# Reading a nanobody interface, edit by edit: a NUDIX domain target

The target is a NUDIX domain-containing protein from Propionibacteriales; the binder is a nanobody, and both chains are numbered sequentially from their first residue.

Target sequence: MTNPKERAVAITIDDGQLLVILRRKDGRSYAVLPGGGIEPGESPREAVVRELREETHLEGHIERELWTIRHQDRRAHYFLVSVERSRLVLGDPEASSQSSSNVYQPTWVDTARVDDINLQPEELRSRLRELL

Starting nanobody, the first baseline: QVQLQESGGGLVQAGGSLRLSCAASGSIFKVYFTDWDRQAPGKQRELVATIFSGGRTDYADSVKGRFTISRDNAKNTVYLQMNSLKPEDTAVYYCNAVLTLRGTRATLYWGQGTQVTVSS

This is the structural model for those sequences.
Amino acid sequence: MTNPKERAVAITIDDGQLLVILRRKDGRSYAVLPGGGIEPGESPREAVVRELREETHLEGHIERELWTIRHQDRRAHYFLVSVERSRLVLGDPEASSQSSSNVYQPTWVDTARVDDINLQPEELRSRLRELL
Amino acid sequence: QVQLQESGGGLVQAGGSLRLSCAASGSIFKVYFTDWDRQAPGKQRELVATIFSGGRTDYADSVKGRFTISRDNAKNTVYLQMNSLKPEDTAVYYCNAVLTLRGTRATLYWGQGTQVTVSS
Repeated sequence: MTNPKERAVAITIDDGQLLVILRRKDGRSYAVLPGGGIEPGESPREAVVRELREETHLEGHIERELWTIRHQDRRAHYFLVSVERSRLVLGDPEASSQSSSNVYQPTWVDTARVDDINLQPEELRSRLRELL
Repeated sequence: QVQLQESGGGLVQAGGSLRLSCAASGSIFKVYFTDWDRQAPGKQRELVATIFSGGRTDYADSVKGRFTISRDNAKNTVYLQMNSLKPEDTAVYYCNAVLTLRGTRATLYWGQGTQVTVSS
């Protein structure tokens, strides 16, 4: 059974950088972490690895579960994820979300600059700062 | 590795023009997009213009028809031509770019900003 109210989200840090998805949508500029809905028959751990692969083409390894953040009637399960040192494939971000008005760009951002990218949701920011 | 250096800011009278430059240094392999943002004192940083790798451009409504973003790939430089300037355009202007160097992953880089002041 698909559970649209359950999400799995990856916090991926390597060499002092955080992996994010930069969005340019309808005149807005913001960032989100890789992640998405948990599919039927899928555990949160399986979902986070699948979503990371789909969105960034990176293979992730879960280091540990961090938190669950509840917002309204939705829950997001956050995992600390490590990745193999590999290059992003040049065409991959375009295949996952590129429309004429909507940009979806996997990007590494210096952890010292995470307050400068409009990371969403806002509730995540304080927990992430404690981790960093 | 990579430095983004803005230049071209300054003091200008309302109705005037300025051209900002954002020069990227380093062995750049690919630029995915470059933004110009601005931030006025006490206000949130706002997106002004974007140029994508394929050449498409987007603008904030507040600057459409007055500002033009462009790119010179030979110089690794992105420009913001700002015409018909208004006092409300006064801000620090930042360039930001998502790019790769040879053998590196796509990374967001920031410039340090250049001040634009439009007097009435």

Everything below is computed, not measured: a structure prediction model supplied the poses, and its interface score, not a binding assay, decided each outcome.

## Round 1: methionine in place of Phe33, tryptophan in place of Arg56

Phe33, in the binder's CDR1, rested against the target's Arg24 and Gln105. Arg56, in CDR2, lay against the target's Ser100, and its side chain hydrogen-bonded to that residue's backbone.

The pair was disfavored by the calculation, so the baseline stayed as it was. Neither new side chain was placed with confidence. One likely factor is that tryptophan cannot carry arginine's charge or replace its full hydrogen-bonding ability, though the methionine may have contributed as well.

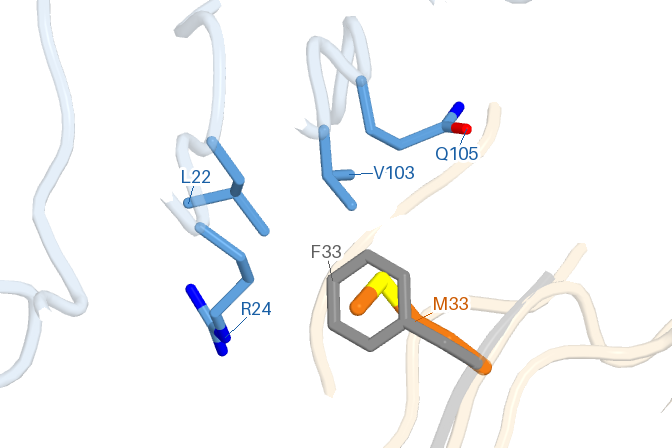
Close-up of methionine in place of Phe33, laid onto the earlier design's pose: old side chain gray, new one orange, and the target's Leu22, Arg24, Val103 and Gln105 blue. Only one of the repeated predictions is pictured each time, with dashes for its possible hydrogen bonds; the text counts only contacts that most of the models share.

## Round 2: serine in place of Tyr32, isoleucine in place of Val98

Tyr32 in CDR1 lay against the target's Gln105. Val98, at the start of CDR3, touched the same glutamine and also Thr107.

Predicted affinity decreased, and the baseline was kept. The model gave no reliable position for either replacement. Serine is much smaller than tyrosine and has no ring to cover Gln105, which may explain part of the loss; the isoleucine, a modest change in size, cannot be judged separately.

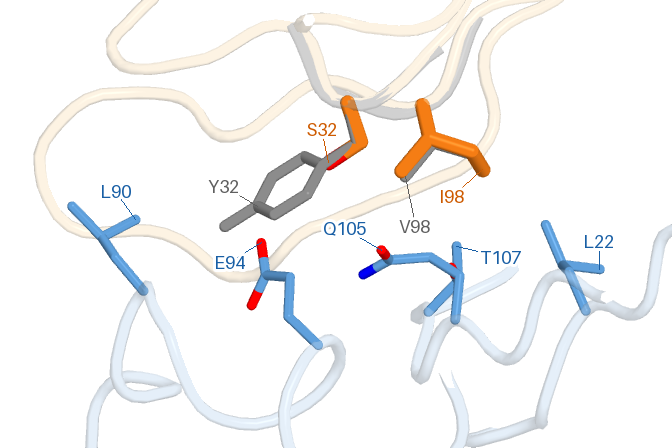
Close-up of isoleucine in place of Val98 and serine in place of Tyr32, laid onto the earlier design's pose, with the target's Leu22, Leu90, Glu94, Gln105 and Thr107.

## Round 3: lysine in place of Arg105, tyrosine in place of Leu108

Arg105 in CDR3 made a salt bridge with the target's Asp14, hydrogen bonds to Asp14's backbone and to Gln17, and contact with Trp108. Leu108, further along the loop, sat against the target's Leu22 and Val109 and paired backbone to backbone with Trp108.

Together, these edits were predicted to weaken binding, leaving the baseline unchanged. Their new contacts could not be read with confidence. Lysine keeps the positive charge but has fewer hydrogen-bonding groups than arginine, so it may not have held Asp14 and Gln17 equally well.

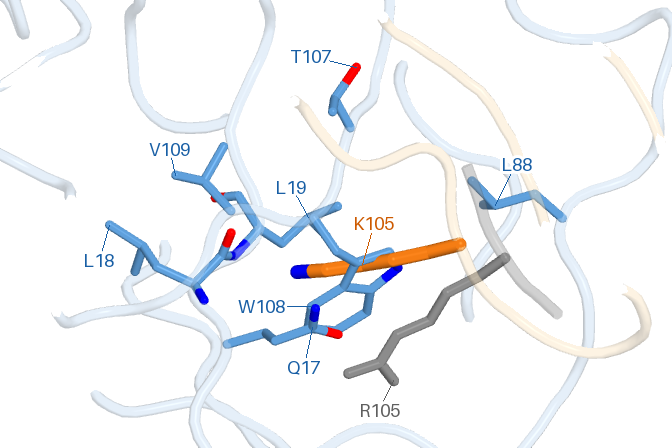
Close-up of lysine in place of Arg105, laid onto the earlier design's pose, with the target's Gln17, Leu18, Leu19, Leu88, Thr107, Trp108 and Val109.

## Round 4: histidine in place of Phe33, glycine in place of Ser53

Phe33 still rested against the target's Arg24 and Gln105. Ser53, in CDR2, had no lasting contact with the target.

This pair was computed to be favorable, and both edits were carried into the new baseline. His33 kept Gln105 but not Arg24, while Gly53 touched nothing steadily. Elsewhere, the binder's Thr50 gained a hydrogen bond to Arg24, and the backbones of Ala106 and Leu108 gained bonds to the target's Thr107; Leu47 lost its contact with Ser29. A polar ring may suit this polar patch better than phenylalanine, but the glycine came with it.

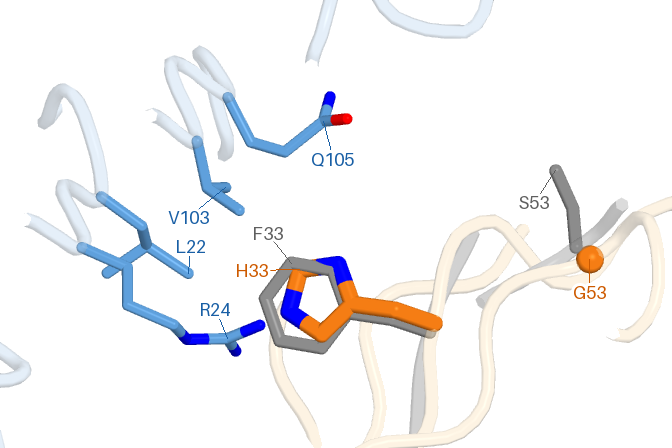
Close-up of histidine in place of Phe33 and glycine in place of Ser53, with the target's Leu22, Arg24, Val103 and Gln105.

## Round 5: tyrosine in place of Arg56, lysine in place of Arg105

In the new baseline, Arg56 only grazed the target's Ser100. Arg105 still held Asp14 by charge and hydrogen bonds, bonded to Gln17 and lay against Trp108.

The calculation disfavored this combination strongly, and the baseline did not change. Neither new residue had a trustworthy pose. Since Arg56 was contributing little visible contact, the weaker hydrogen-bonding capacity of lysine at 105 is the likelier problem, though the pairing leaves this unproven.

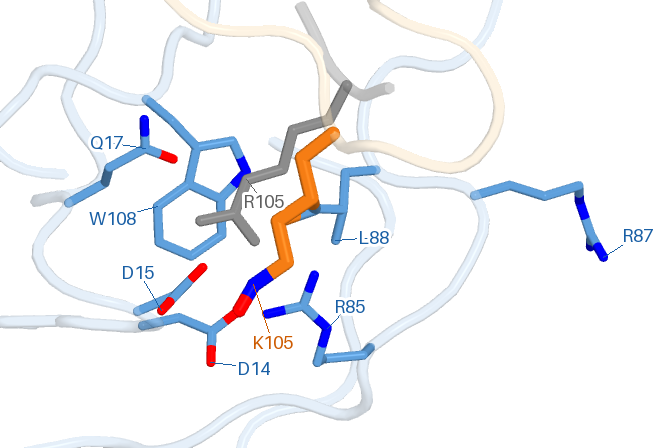
Close-up of lysine in place of Arg105, with the target's Asp14, Asp15, Gln17, Arg85, Arg87, Leu88 and Trp108.

## Round 6: alanine in place of Arg105, glycine in place of Thr107

Arg105 had the same contacts with Asp14, Gln17 and Trp108. The binder's Thr107 offered a backbone hydrogen bond to the target's own Thr107.

Predicted affinity decreased sharply, so neither edit was kept. The new contacts remained unresolved. Alanine has neither the charge nor the polar groups to replace arginine's bonds, which probably accounts for much of the drop.

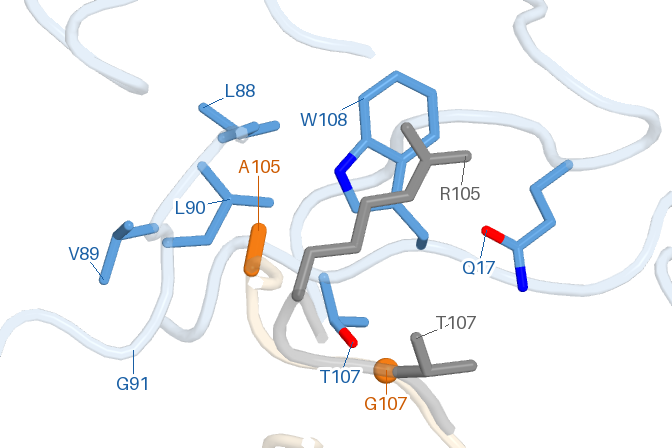
Close-up of alanine in place of Arg105 and glycine in place of Thr107, laid onto the earlier design's pose, with the target's Gln17, Leu88, Val89, Leu90, Gly91, Thr107 and Trp108.

## Round 7: lysine in place of Asp35, leucine in place of Phe52

Asp35 in CDR1 formed a salt bridge with the target's Arg24. Phe52 in CDR2 lay against the target's Ser100 and Val103.

The two edits were computed to be highly unfavorable, and the baseline stood. No dependable placement emerged for either. Lysine would set a positive charge near Arg24 where a negative one had been, a likely source of repulsion.

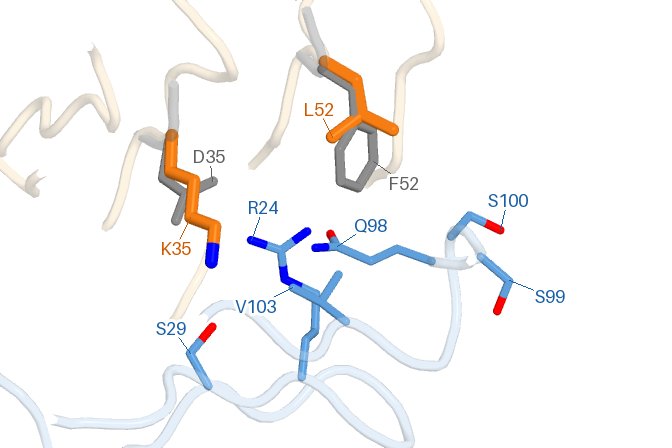
Close-up of leucine in place of Phe52 and lysine in place of Asp35, laid onto the earlier design's pose, with the target's Arg24, Ser29, Gln98, Ser99, Ser100 and Val103.

## Round 8: lysine in place of Asp35, tyrosine in place of Arg105

This round altered both charged anchors: Asp35, bridged to the target's Arg24, and Arg105, bridged to its Asp14 and bonded to Gln17.

Binding was predicted to weaken greatly, and the earlier design remained the baseline. The model was unsure where both side chains went. Neither replacement can restore the salt bridge it displaced, which fits the size of the loss.

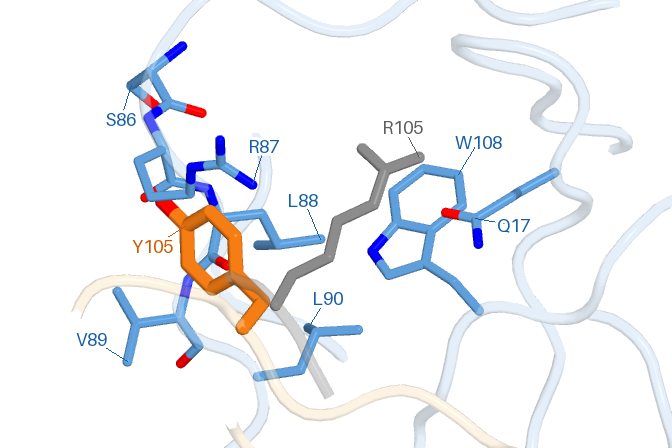
Close-up of tyrosine in place of Arg105, laid onto the earlier design's pose, with the target's Gln17, Ser86, Arg87, Leu88, Val89, Leu90 and Trp108.

## Round 9: glutamine in place of Thr50, glutamate in place of Arg105

Thr50 in CDR2 touched the target's Arg24 and hydrogen-bonded to it. Arg105 kept its bonds to Asp14 and Gln17 and its contact with Trp108.

The calculation came out heavily against the pair, so the baseline was retained. Neither residue's new contacts were clear. Glutamate would bring a negative charge toward the already negative Asp14, probably a poor match, while the effect of glutamine remains unknown.

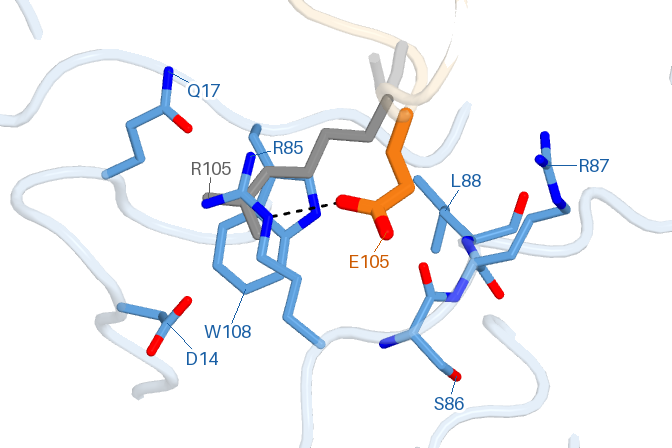
Close-up of glutamate in place of Arg105, with the target's Asp14, Gln17, Arg85, Ser86, Arg87, Leu88 and Trp108.

## Round 10: arginine in place of Tyr32, lysine in place of Arg105

Tyr32 was resting on the target's Gln105, and Arg105 was holding Asp14 and Gln17 beside Trp108.

Predicted affinity fell by a large margin; the baseline carried on unchanged. Again, the replacements had no firm positions. Arginine lacks tyrosine's aromatic ring, and lysine lacks some of arginine's bonding groups, so both sites may have suffered.

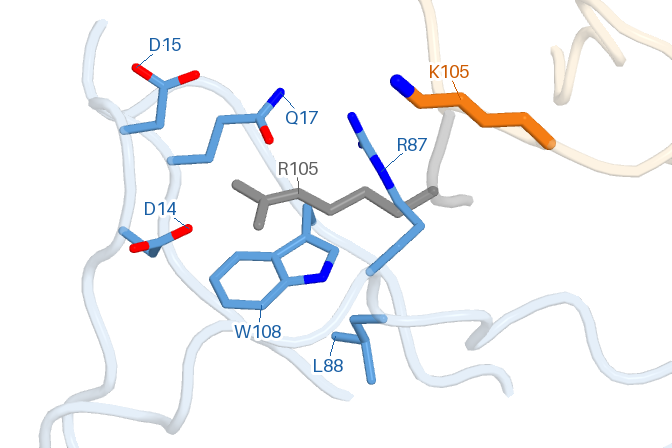
Close-up of lysine in place of Arg105, laid onto the earlier design's pose, with the target's Asp14, Asp15, Gln17, Arg87, Leu88 and Trp108.

## Round 11: asparagine in place of Asp35, isoleucine in place of Phe52

Asp35 bridged to the target's Arg24, while Phe52 covered parts of Ser100 and Val103.

This was predicted to weaken binding severely, and neither edit went forward. The modelled contacts were too uncertain to interpret. Asparagine is close to aspartate in size but uncharged, so losing the salt bridge is a plausible cause, with the change at 52 as a possible second.

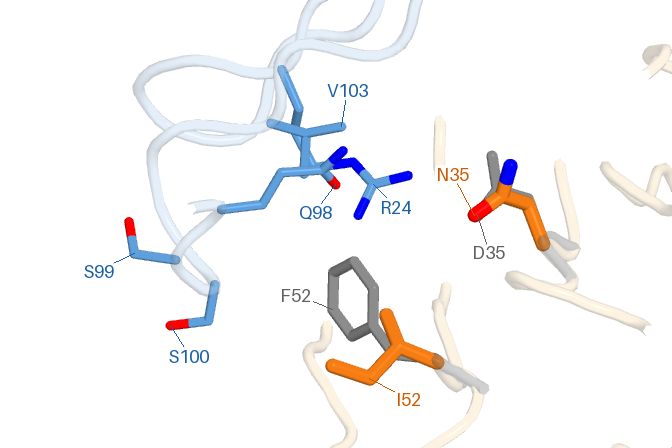
Close-up of isoleucine in place of Phe52 and asparagine in place of Asp35, laid onto the earlier design's pose, with the target's Arg24, Gln98, Ser99, Ser100 and Val103.

## Round 12: tryptophan in place of Tyr32, tyrosine in place of Leu108

Tyr32 lay against the target's Gln105. Leu108 sat on Leu22 and Val109, with backbone bonds to Thr107 and Trp108.

The pair was computed to be unfavorable, and the baseline held. This time the contacts were legible. Trp32 moved to the target's Leu90, leaving Gln105; Tyr108 kept its partners and added Ile117. Asp35 gained contact with Arg24 and the backbone of Gly54 bonded to Glu94, but Phe52 lost Val103. The larger ring at 32 may simply not fit over Gln105, although the gains and losses do not settle the matter.

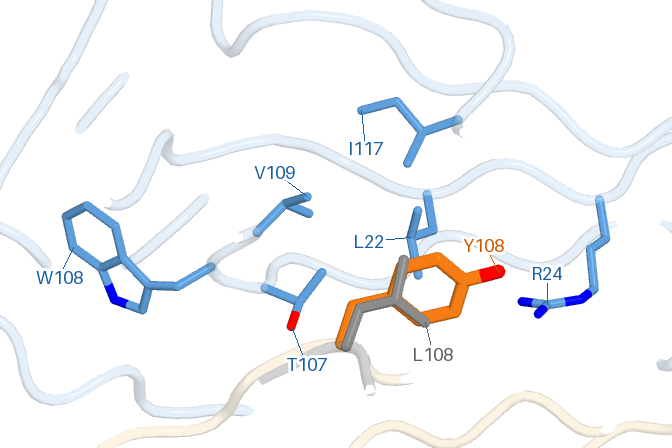
Close-up of tyrosine in place of Leu108, with the target's Leu22, Arg24, Thr107, Trp108, Val109 and Ile117.

## Round 13: arginine in place of Lys30, proline in place of Ala106

Lys30 in CDR1 came only marginally near the target's Asp92. Ala106 in CDR3 touched Leu90 and made backbone hydrogen bonds to Thr107 and Trp108.

The calculation favored this pair, and both edits joined the baseline. Arg30 formed a salt bridge with Asp92, while Pro106 kept all of alanine's contacts. The new pairing of opposite charges is the visible gain, but proline's share cannot be separated.

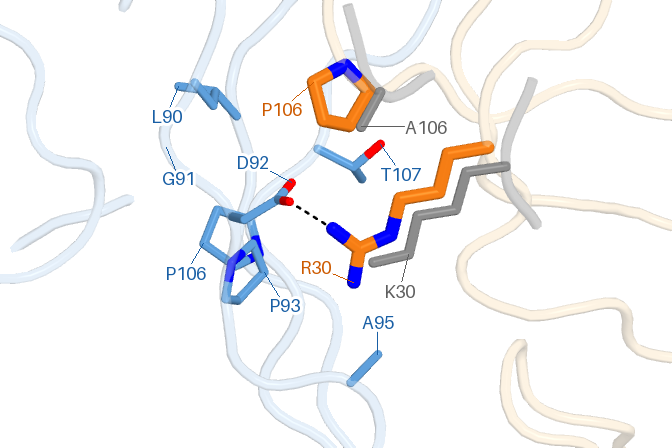
Close-up of proline in place of Ala106 and arginine in place of Lys30, with the target's Leu90, Gly91, Asp92, Pro93, Ala95, Pro106 and Thr107.

## Round 14: asparagine in place of Gly54, glycine in place of Thr104

Gly54 in CDR2 had no stable partner on the target, and Thr104 in CDR3 made only slight contact with Val89.

Predicted affinity increased, and the baseline took on both edits. Asn54 still had no stable partner; Gly104 lightly met Leu88. Elsewhere, the binder's Thr107 regained its backbone bond to the target's Thr107 and Trp110 reached Val109, while Arg105 left Leu88. These small shifts do not clearly explain the improvement.

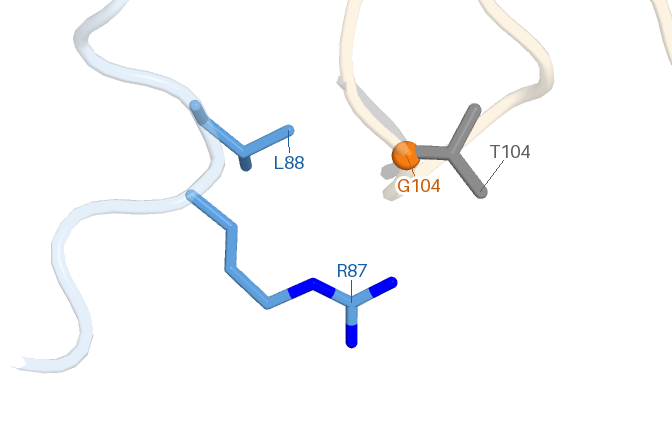
Close-up of glycine in place of Thr104, with the target's Arg87 and Leu88.

## Round 15: serine in place of His33, serine in place of Arg56

His33 rested against the target's Gln105. Arg56's side chain hydrogen-bonded to the backbone of Gln98.

This pair was predicted to strengthen binding, and it became the baseline. Ser33 hydrogen-bonded to Arg24, while Ser56 only brushed Ser100 and Ser101. The whole pose shifted: Asp35 gained contact with Arg24, and Leu47 with Gly27 and Arg28, while Thr50 lost its bond to Arg24, Phe52 its contact with Val103, and Thr107 its backbone bond. A small polar residue at 33 may suit Arg24, but the shift and the second edit blur the cause.

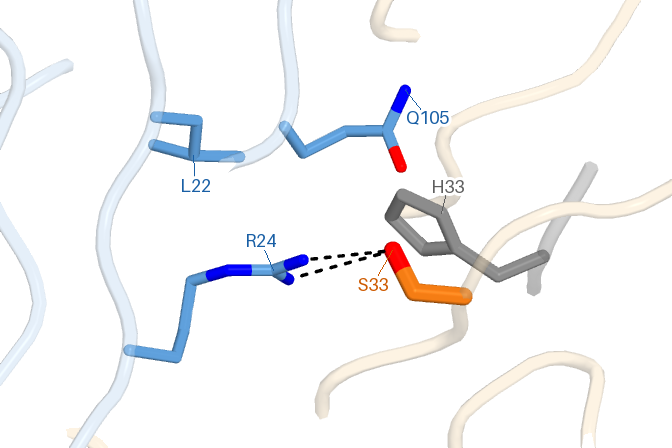
Close-up of serine in place of His33, with the target's Leu22, Arg24 and Gln105.

## The best design

The last baseline, from round 15, is the best overall, with a predicted affinity far above that of the start. It carries Arg30, Ser33, Gly53, Asn54, Ser56, Gly104 and Pro106.

Final nanobody: QVQLQESGGGLVQAGGSLRLSCAASGSIFRVYSTDWDRQAPGKQRELVATIFGNGSTDYADSVKGRFTISRDNAKNTVYLQMNSLKPEDTAVYYCNAVLTLRGGRPTLYWGQGTQVTVSS

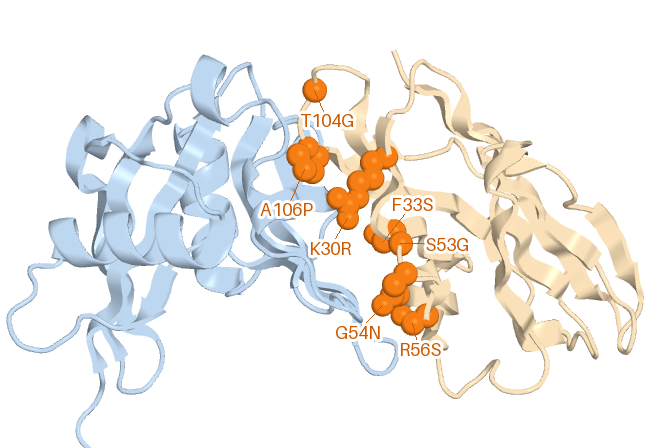
The whole final complex, target pale blue and nanobody pale orange, with the side chains that differ from the start shown as orange spheres.

## What this target wants from a binder

The predictions favor two opposite charges at the center. Position 105 should be arginine, facing the target's Asp14 and Gln17: lysine, alanine, tyrosine and glutamate all appeared in losing pairs. Position 35 should be aspartate, facing Arg24; lysine and asparagine fared badly there. Every one of these tests included a second edit, so the pattern is strong but not isolated.

Around them, keep Tyr32 over Gln105, since serine, arginine and tryptophan all came in losing pairs. Leu108 belongs against Leu22 and Val109, and Trp110 against Val109 and Ile117. Phe52 also looks worth keeping, though leucine and isoleucine were tried only alongside changes to Asp35.

At 33, the predictions favor polar side chains: histidine and then serine came in winning pairs, methionine in a losing one. At 56, serine did well where tryptophan and tyrosine did not, again with partners. In the final pose, Asn54 bonds to the backbone of Ser100, suggesting a small polar residue suits that stretch.

Avoid positive charge near Arg24, negative charge near Asp14, and bulky aromatics at 56.